# Antibody substitutions against a bacterial TusA family sulfurtransferase

Target, a bacterial sulfurtransferase TusA family protein: MSGSIKPNFFLDISSDFCPMTFVKTKLQLQKMASGEILEVKLSEGEPLESVPENVELDGHKIISIKPNGNDSRVLIKKA

Starting antibody Fv, numbered sequentially along each chain: VH: QVQLQESGPGLVAPSQSLSITCTVSGFSLTDYSVNWVRQPPGKGLEWLGMIFDFGDTEYNSALKSRLSISKDNSKSQVFLKMNSLHTDDTARYYCARELVLSMDYWGQGTTLTVSS VL: DIVLTQSPASLSASVGETVTITCRASGNVYRYLAWYQQKQGKSPQLLVYSASKLMDGVPSRFSGSGSGTQYSLKINSLQPEDFGSYYCQHGVDLTVTFGGGTKLEIK

In silico complex, binder last:
Amino acid sequence: MSGSIKPNFFLDISSDFCPMTFVKTKLQLQKMASGEILEVKLSEGEPLESVPENVELDGHKIISIKPNGNDSRVLIKKA
Amino acid sequence: QVQLQESGPGLVAPSQSLSITCTVSGFSLTDYSVNWVRQPPGKGLEWLGMIFDFGDTEYNSALKSRLSISKDNSKSQVFLKMNSLHTDDTARYYCARELVLSMDYWGQGTTLTVSS
Amino acid sequence: DIVLTQSPASLSASVGETVTITCRASGNVYRYLAWYQQKQGKSPQLLVYSASKLMDGVPSRFSGSGSGTQYSLKINSLQPEDFGSYYCQHGVDLTVTFGGGTKLEIK
């Protein structure tokens, strides 16, 4: 499959609960340069709905959302 | 104003290849991903694939062996190529800008007819 | 791949009526569901993204709702310009699929 996406950073928040899921994601993105890609591992359910939504509100772009239970992945491009 | 416009050959014979160009304005291809979608006459919408702002691509798995998407950021152009055309590939082809896993701006589409 | 099933496939309604179109997903799409309107001979136009967020310039008589596998588009006080086809769409897991469409005809 062509087009493999390789993230610059990885963050595992699969053991976190709201609001810490978004807080940790926001803090990681703040450390990143514009255009860098963050892969976030998170749990399926509420975090997979709310974390991408909040990241978009902060102006970053959601590249992909891949549900897989507690190994769900979101790719985010830093604005 | 955000605009996308497709241009293509109109009529192509079976077994040949298709090339369609999507020219964009009002935004940069380094900031936004672009999708390709087609619609056969009288039928629904079918996603073909996309190219990300950073250059990677994804394709509809049923069609990926025949598809290639590329772009030229400096010319504000996205290209769709499809090989080994069948009459079933007759459709209106659209490019559309990505917005949060959806498509906020669409081109007017260009019609491809695959016929002898 | 997640399959989107729209219902009804077609419907007729009078100006001033309220209609609801449904979209059932074969798997959870986590509210990343969009609704498009396509008028005869025109390109699709995004109405709603992320299940319930209305695009700028779309009349407030349109609203989207739902979660999990069940989503709806509601049109209050139907107007003559609302006729056409409606499609739902998801993009979860880098796989984009559309529903089969709903043709809305004004009596």

All structures and binding effects described here are model predictions, not laboratory measurements.

## Step 1: heavy-chain F52→Y and D56→E

In CDR-H2, heavy-chain F52 rests against target I5 and I63, and D56 against target I5. With F52→Y and D56→E together, predicted binding is stronger, and this design becomes the baseline. Both new residues keep the same partners. The added hydroxyl or the longer acidic side chain may improve the fit, but their effects cannot be separated.

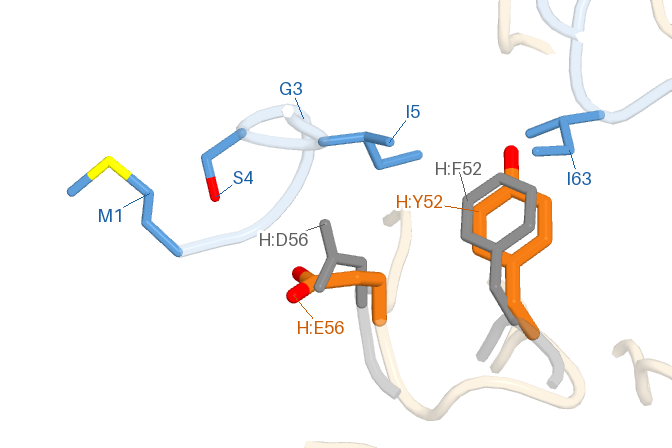
Heavy-chain F52→Y and D56→E near target S4, I5 and I63, with old side chains gray, new ones orange and target residues blue. Each close-up shows one of several predicted models, with close polar atoms joined by dashes; the discussion ignores those that don't recur across predictions.

## Step 2: heavy-chain T57→L and light-chain Y30→F

Heavy-chain T57 has no lasting target contact. Light-chain Y30, in CDR-L1, hydrogen-bonds to target E44 and packs against E44, G45, L48, E49 and P67. Substituting leucine and phenylalanine, respectively, makes predicted binding weaker, so the baseline stands. L57 stays off the target, while F30 loses the hydrogen bond, G45 and E49. The missing hydroxyl is a plausible cause, though it is not tested alone.

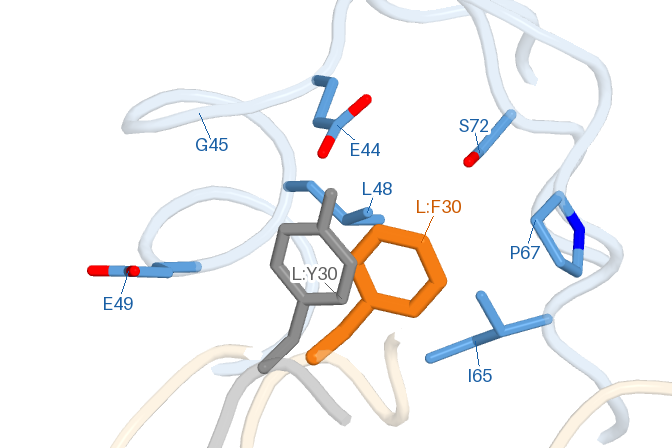
Light-chain Y30→F among target E44, G45, L48, E49 and P67.

## Step 3: heavy-chain V100→R

Heavy-chain V100, in CDR-H3, lies against E56 on a target helix. Arginine here gives stronger predicted binding and joins the baseline. R100 touches the same glutamate. No salt bridge appears, but a positive side chain probably suits this acidic surface better than valine does.

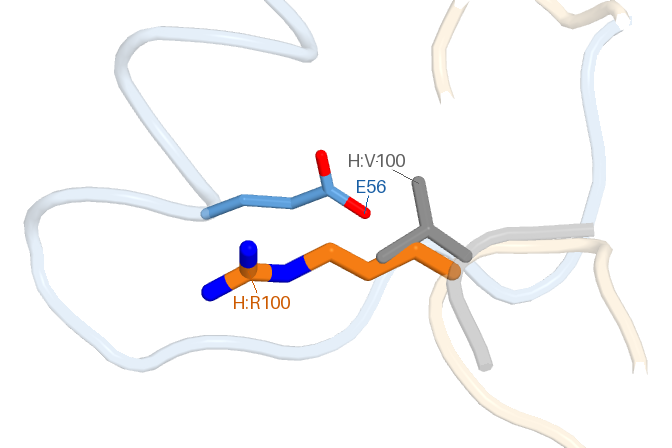
Heavy-chain V100→R beside target E56.

## Step 4: light-chain R31→Y and T95→I

Neither light-chain R31, in CDR-L1, nor T95, in CDR-L3, touches the target consistently. Predicted binding is weaker with R31→Y and T95→I, and both are dropped. Y31 reaches target E49, while I95 makes no steady contact. Losing a positive charge near E49 may outweigh the new packing, although I95 could also be responsible.

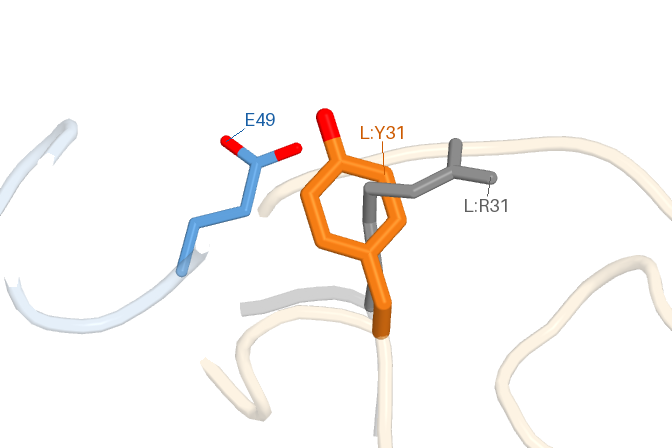
Light-chain R31→Y beside target E49.

## Step 5: heavy-chain D31→Y

Heavy-chain D31, in CDR-H1, forms a backbone hydrogen bond with target K61. Tyrosine leaves predicted binding about the same and is not adopted. The bond persists, which suggests that it depends little on the side chain.

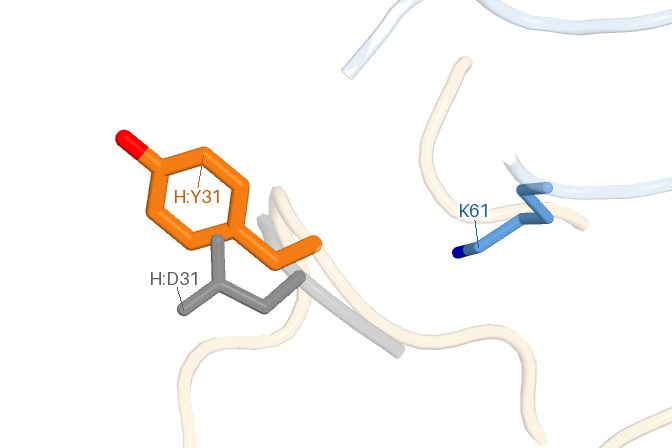
Heavy-chain D31→Y beside target K61.

## Step 6: heavy-chain L101→Y

Heavy-chain L101, in CDR-H3, makes a hydrophobic contact with I65 on a target strand. With tyrosine, predicted binding is much weaker, and the baseline keeps leucine. The complex cannot be modelled reliably, so the new contacts are unknown. A rigid ring may be too bulky for this site.

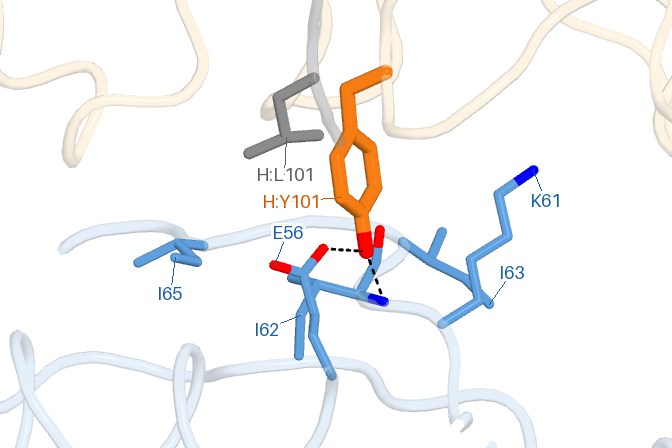
Heavy-chain L101→Y with target E56, K61, I62, I63 and I65.

## Step 7: heavy-chain D31→Y and light-chain V29→F

Heavy-chain D31 has its backbone bond to target K61, while light-chain V29, in CDR-L1, has no regular target partner. Pairing D31→Y with V29→F leaves predicted binding essentially unchanged, and neither is kept. The bond survives and F29 adds no contact, so the rings seem to offer the interface nothing.

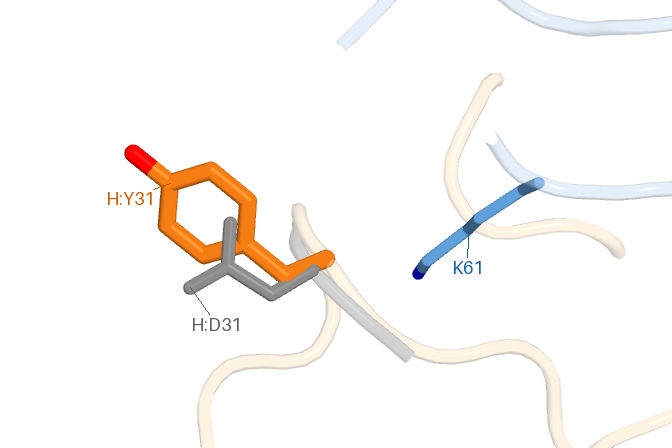
Heavy-chain D31→Y next to target K61.

## Step 8: light-chain Y30→E

Light-chain Y30 hydrogen-bonds to target E44 and covers L48, E49 and P67. Glutamate makes predicted binding weaker and is set aside. E30 still touches L48 and P67 but brings its negative charge close to E44. Repulsion and the lost ring probably cost more than a new bond from light-chain N28 to target E44 repays.

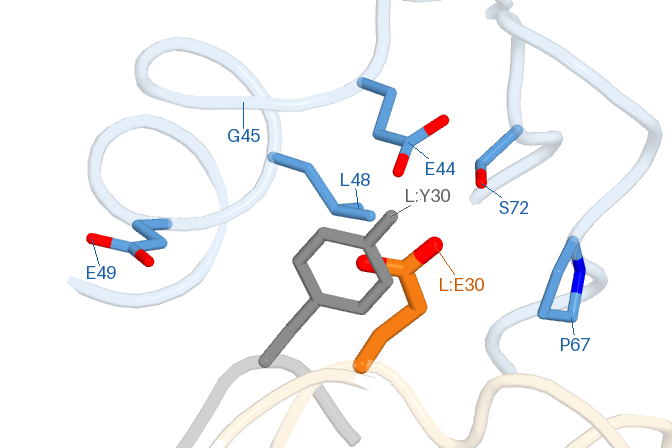
Light-chain Y30→E among target E44, L48, E49 and P67.

## Step 9: light-chain R31→P

Light-chain R31 has no steady target contact but directly follows Y30. Predicted binding is much weaker with proline, so arginine stays. P31 also stays off the target, and Y30 loses its hydrogen bond to target E44 and its packing on E44 and L48. Besides removing a positive charge, proline restricts the backbone and probably reshapes the loop.

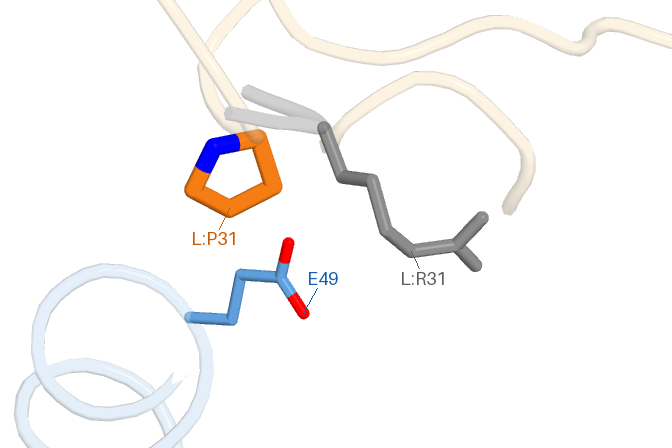
Light-chain R31→P near target E49.

## Step 10: heavy-chain Y59→T

Heavy-chain Y59, in CDR-H2, only grazes target M1. Threonine produces no clear change in predicted binding, and the baseline is retained. T59 lacks even that faint contact, which suggests it contributes little.

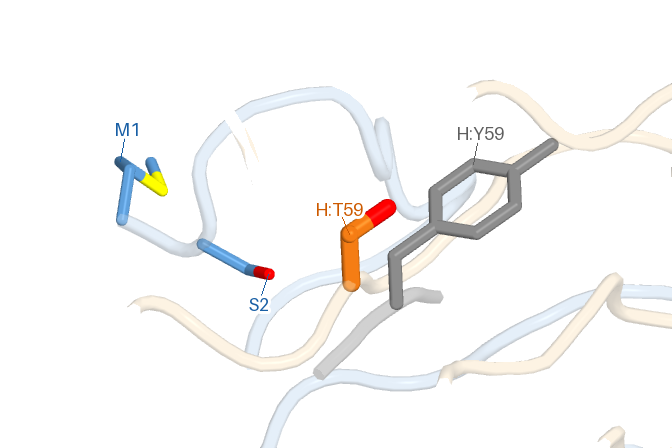
Heavy-chain Y59→T near target M1 and S2.

## Step 11: heavy-chain R100→F and light-chain Y30→S

Heavy-chain R100 sits against target E56, and light-chain Y30 engages target E44, L48, E49 and P67. Under R100→F and Y30→S, predicted binding is much weaker, and the pair is discarded. No trustworthy arrangement of the complex emerges. Losing the charge beside target E56 or the tyrosine's reach and surface could each contribute.

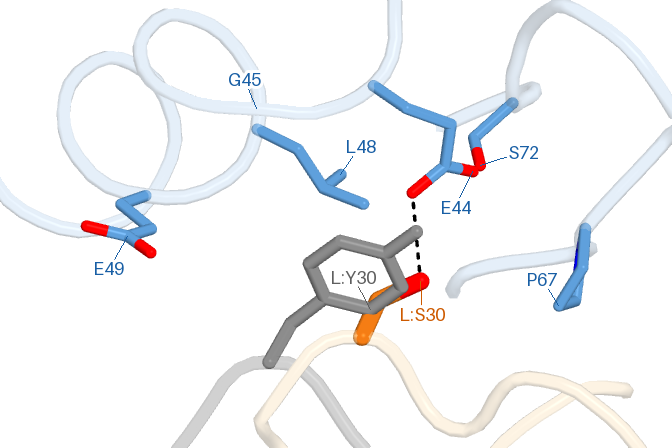
Light-chain Y30→S among target E44, L48, E49 and P67.

## Step 12: heavy-chain L101→F and light-chain R31→W

Heavy-chain L101 touches target I65, while light-chain R31 has no stable partner. Combining L101→F with R31→W gives much weaker predicted binding, leaving the baseline as it is. F101 spreads over target I62 through I65, and W31 reaches target E49. However, heavy-chain D31 loses its bond to target K61, and light-chain Y30 and V92 lose target E49 and P67, respectively. The rings may shift the antibody's seating, though neither can be singled out.

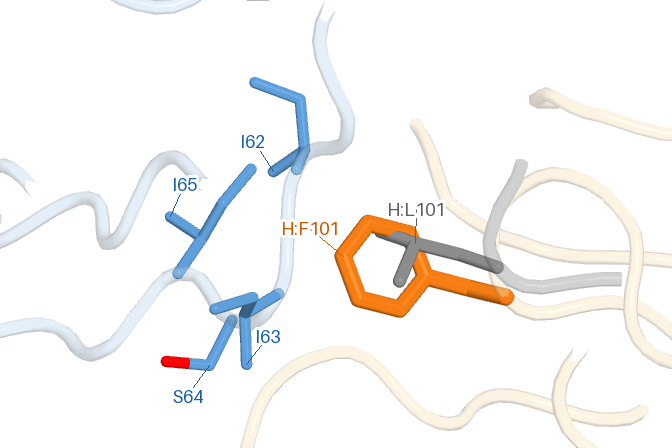
Heavy-chain L101→F along target I62, I63, S64 and I65.

## Step 13: light-chain L94→F

Light-chain L94, in CDR-L3, packs against target S64 and K66. Phenylalanine makes predicted binding much stronger and enters the baseline. F94 keeps both partners, adds target S2, I5, I63 and L75, and forms a backbone hydrogen bond with S64. The ring probably fills a largely hydrophobic space between the target's N-terminus and strands that leucine leaves partly empty. Light-chain Y30 also shifts from target E49 and P67 to I65.

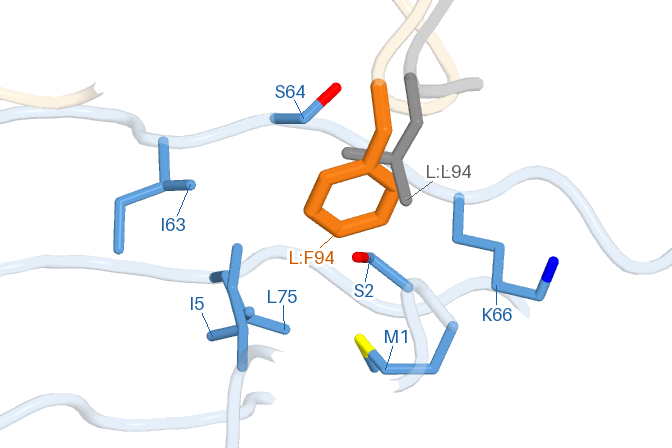
Light-chain L94→F among target S2, I5, I63, S64, K66 and L75.

## Step 14: light-chain V29→F

Light-chain V29 has no steady target contact in the baseline that now carries F94. With phenylalanine at 29, predicted binding is much weaker, so valine remains. F29 stays off the target, but light-chain Y30 loses target I65, and light-chain Y32 loses its packing on target E56 and I62. Since step 7 tolerates this substitution, the extra bulk may specifically disturb the loop arrangement that accompanies F94.

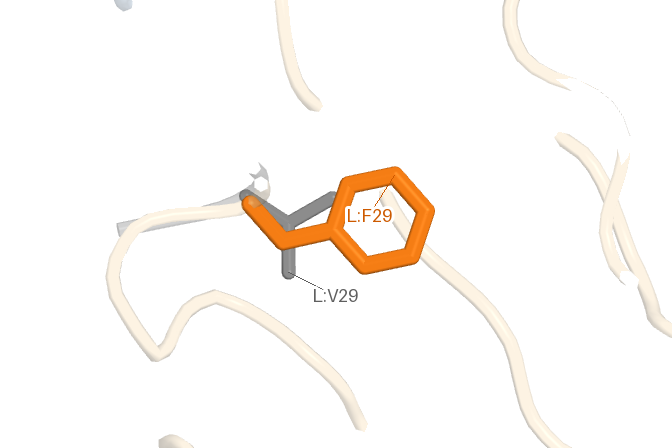
Light-chain V29→F, with no target residue close enough to be drawn.

## Step 15: light-chain G91→H

Light-chain G91, in CDR-L3, just brushes target S64. Predicted binding is weaker with histidine, and glycine is kept. H91 only skims target I63, while light-chain Y32 loses its hydrogen bond to target E56 and its packing on E56 and I62. The added side chain probably crowds Y32 out of position.

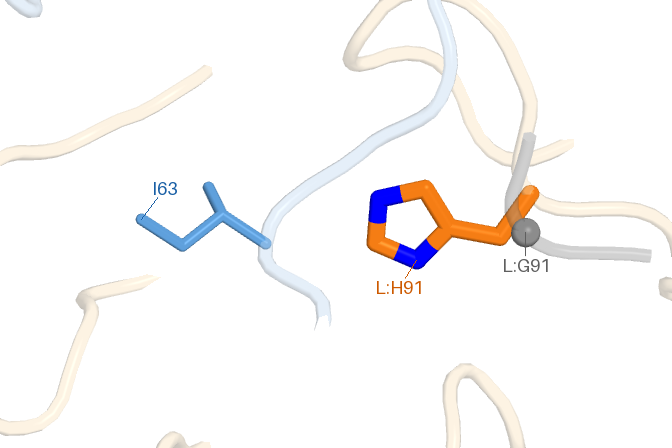
Light-chain G91→H near target I63.

## The resulting design

The best design comes from step 13 and carries heavy-chain F52→Y, D56→E and V100→R with light-chain L94→F. Its predicted binding is much stronger than that of the starting antibody, and its interface is modelled with confidence.

Final sequence: VH: QVQLQESGPGLVAPSQSLSITCTVSGFSLTDYSVNWVRQPPGKGLEWLGMIYDFGETEYNSALKSRLSISKDNSKSQVFLKMNSLHTDDTARYYCARELRLSMDYWGQGTTLTVSS VL: DIVLTQSPASLSASVGETVTITCRASGNVYRYLAWYQQKQGKSPQLLVYSASKLMDGVPSRFSGSGSGTQYSLKINSLQPEDFGSYYCQHGVDFTVTFGGGTKLEIK

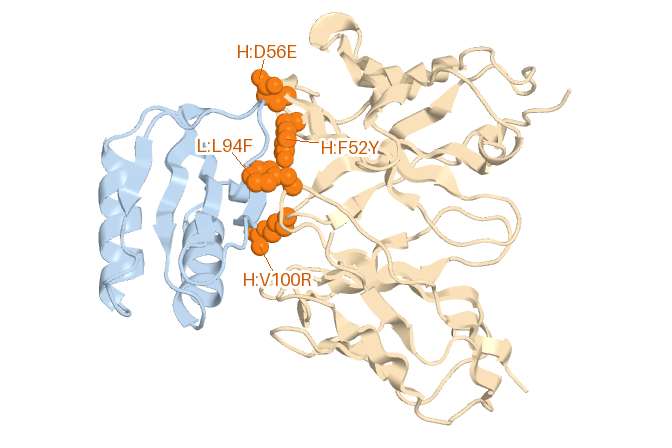
The whole final complex, with the target pale blue, the antibody pale orange and side chains that differ from the start as orange spheres.

## What this target wants

The predictions favor aromatic packing on the hydrophobic patch around target I5 and I63. Light-chain F94, the clearest single gain, covers it together with heavy-chain Y52 and F54. Nearby, heavy-chain D53 forms salt bridges with target K61 and K77, and light-chain D93 hydrogen-bonds along target S64 and I65.

On the acidic side, the predictions favor positive charges and hydrogen-bond donors. Heavy-chain R100 meets target E56, light-chain R31 lies against target E49 in the final model, and light-chain Y30 and Y32 bond to target E44 and E56, respectively.

They disfavor an acid at light-chain 30, proline at light-chain 31, histidine at light-chain 91 and, with F94 present, phenylalanine at light-chain 29. Leucine appears preferable to a ring at heavy-chain 101, while the substitutions tried at heavy-chain 31 and 59 make little difference. Extra bulk seems to help where it fills open space without displacing the contacts already there.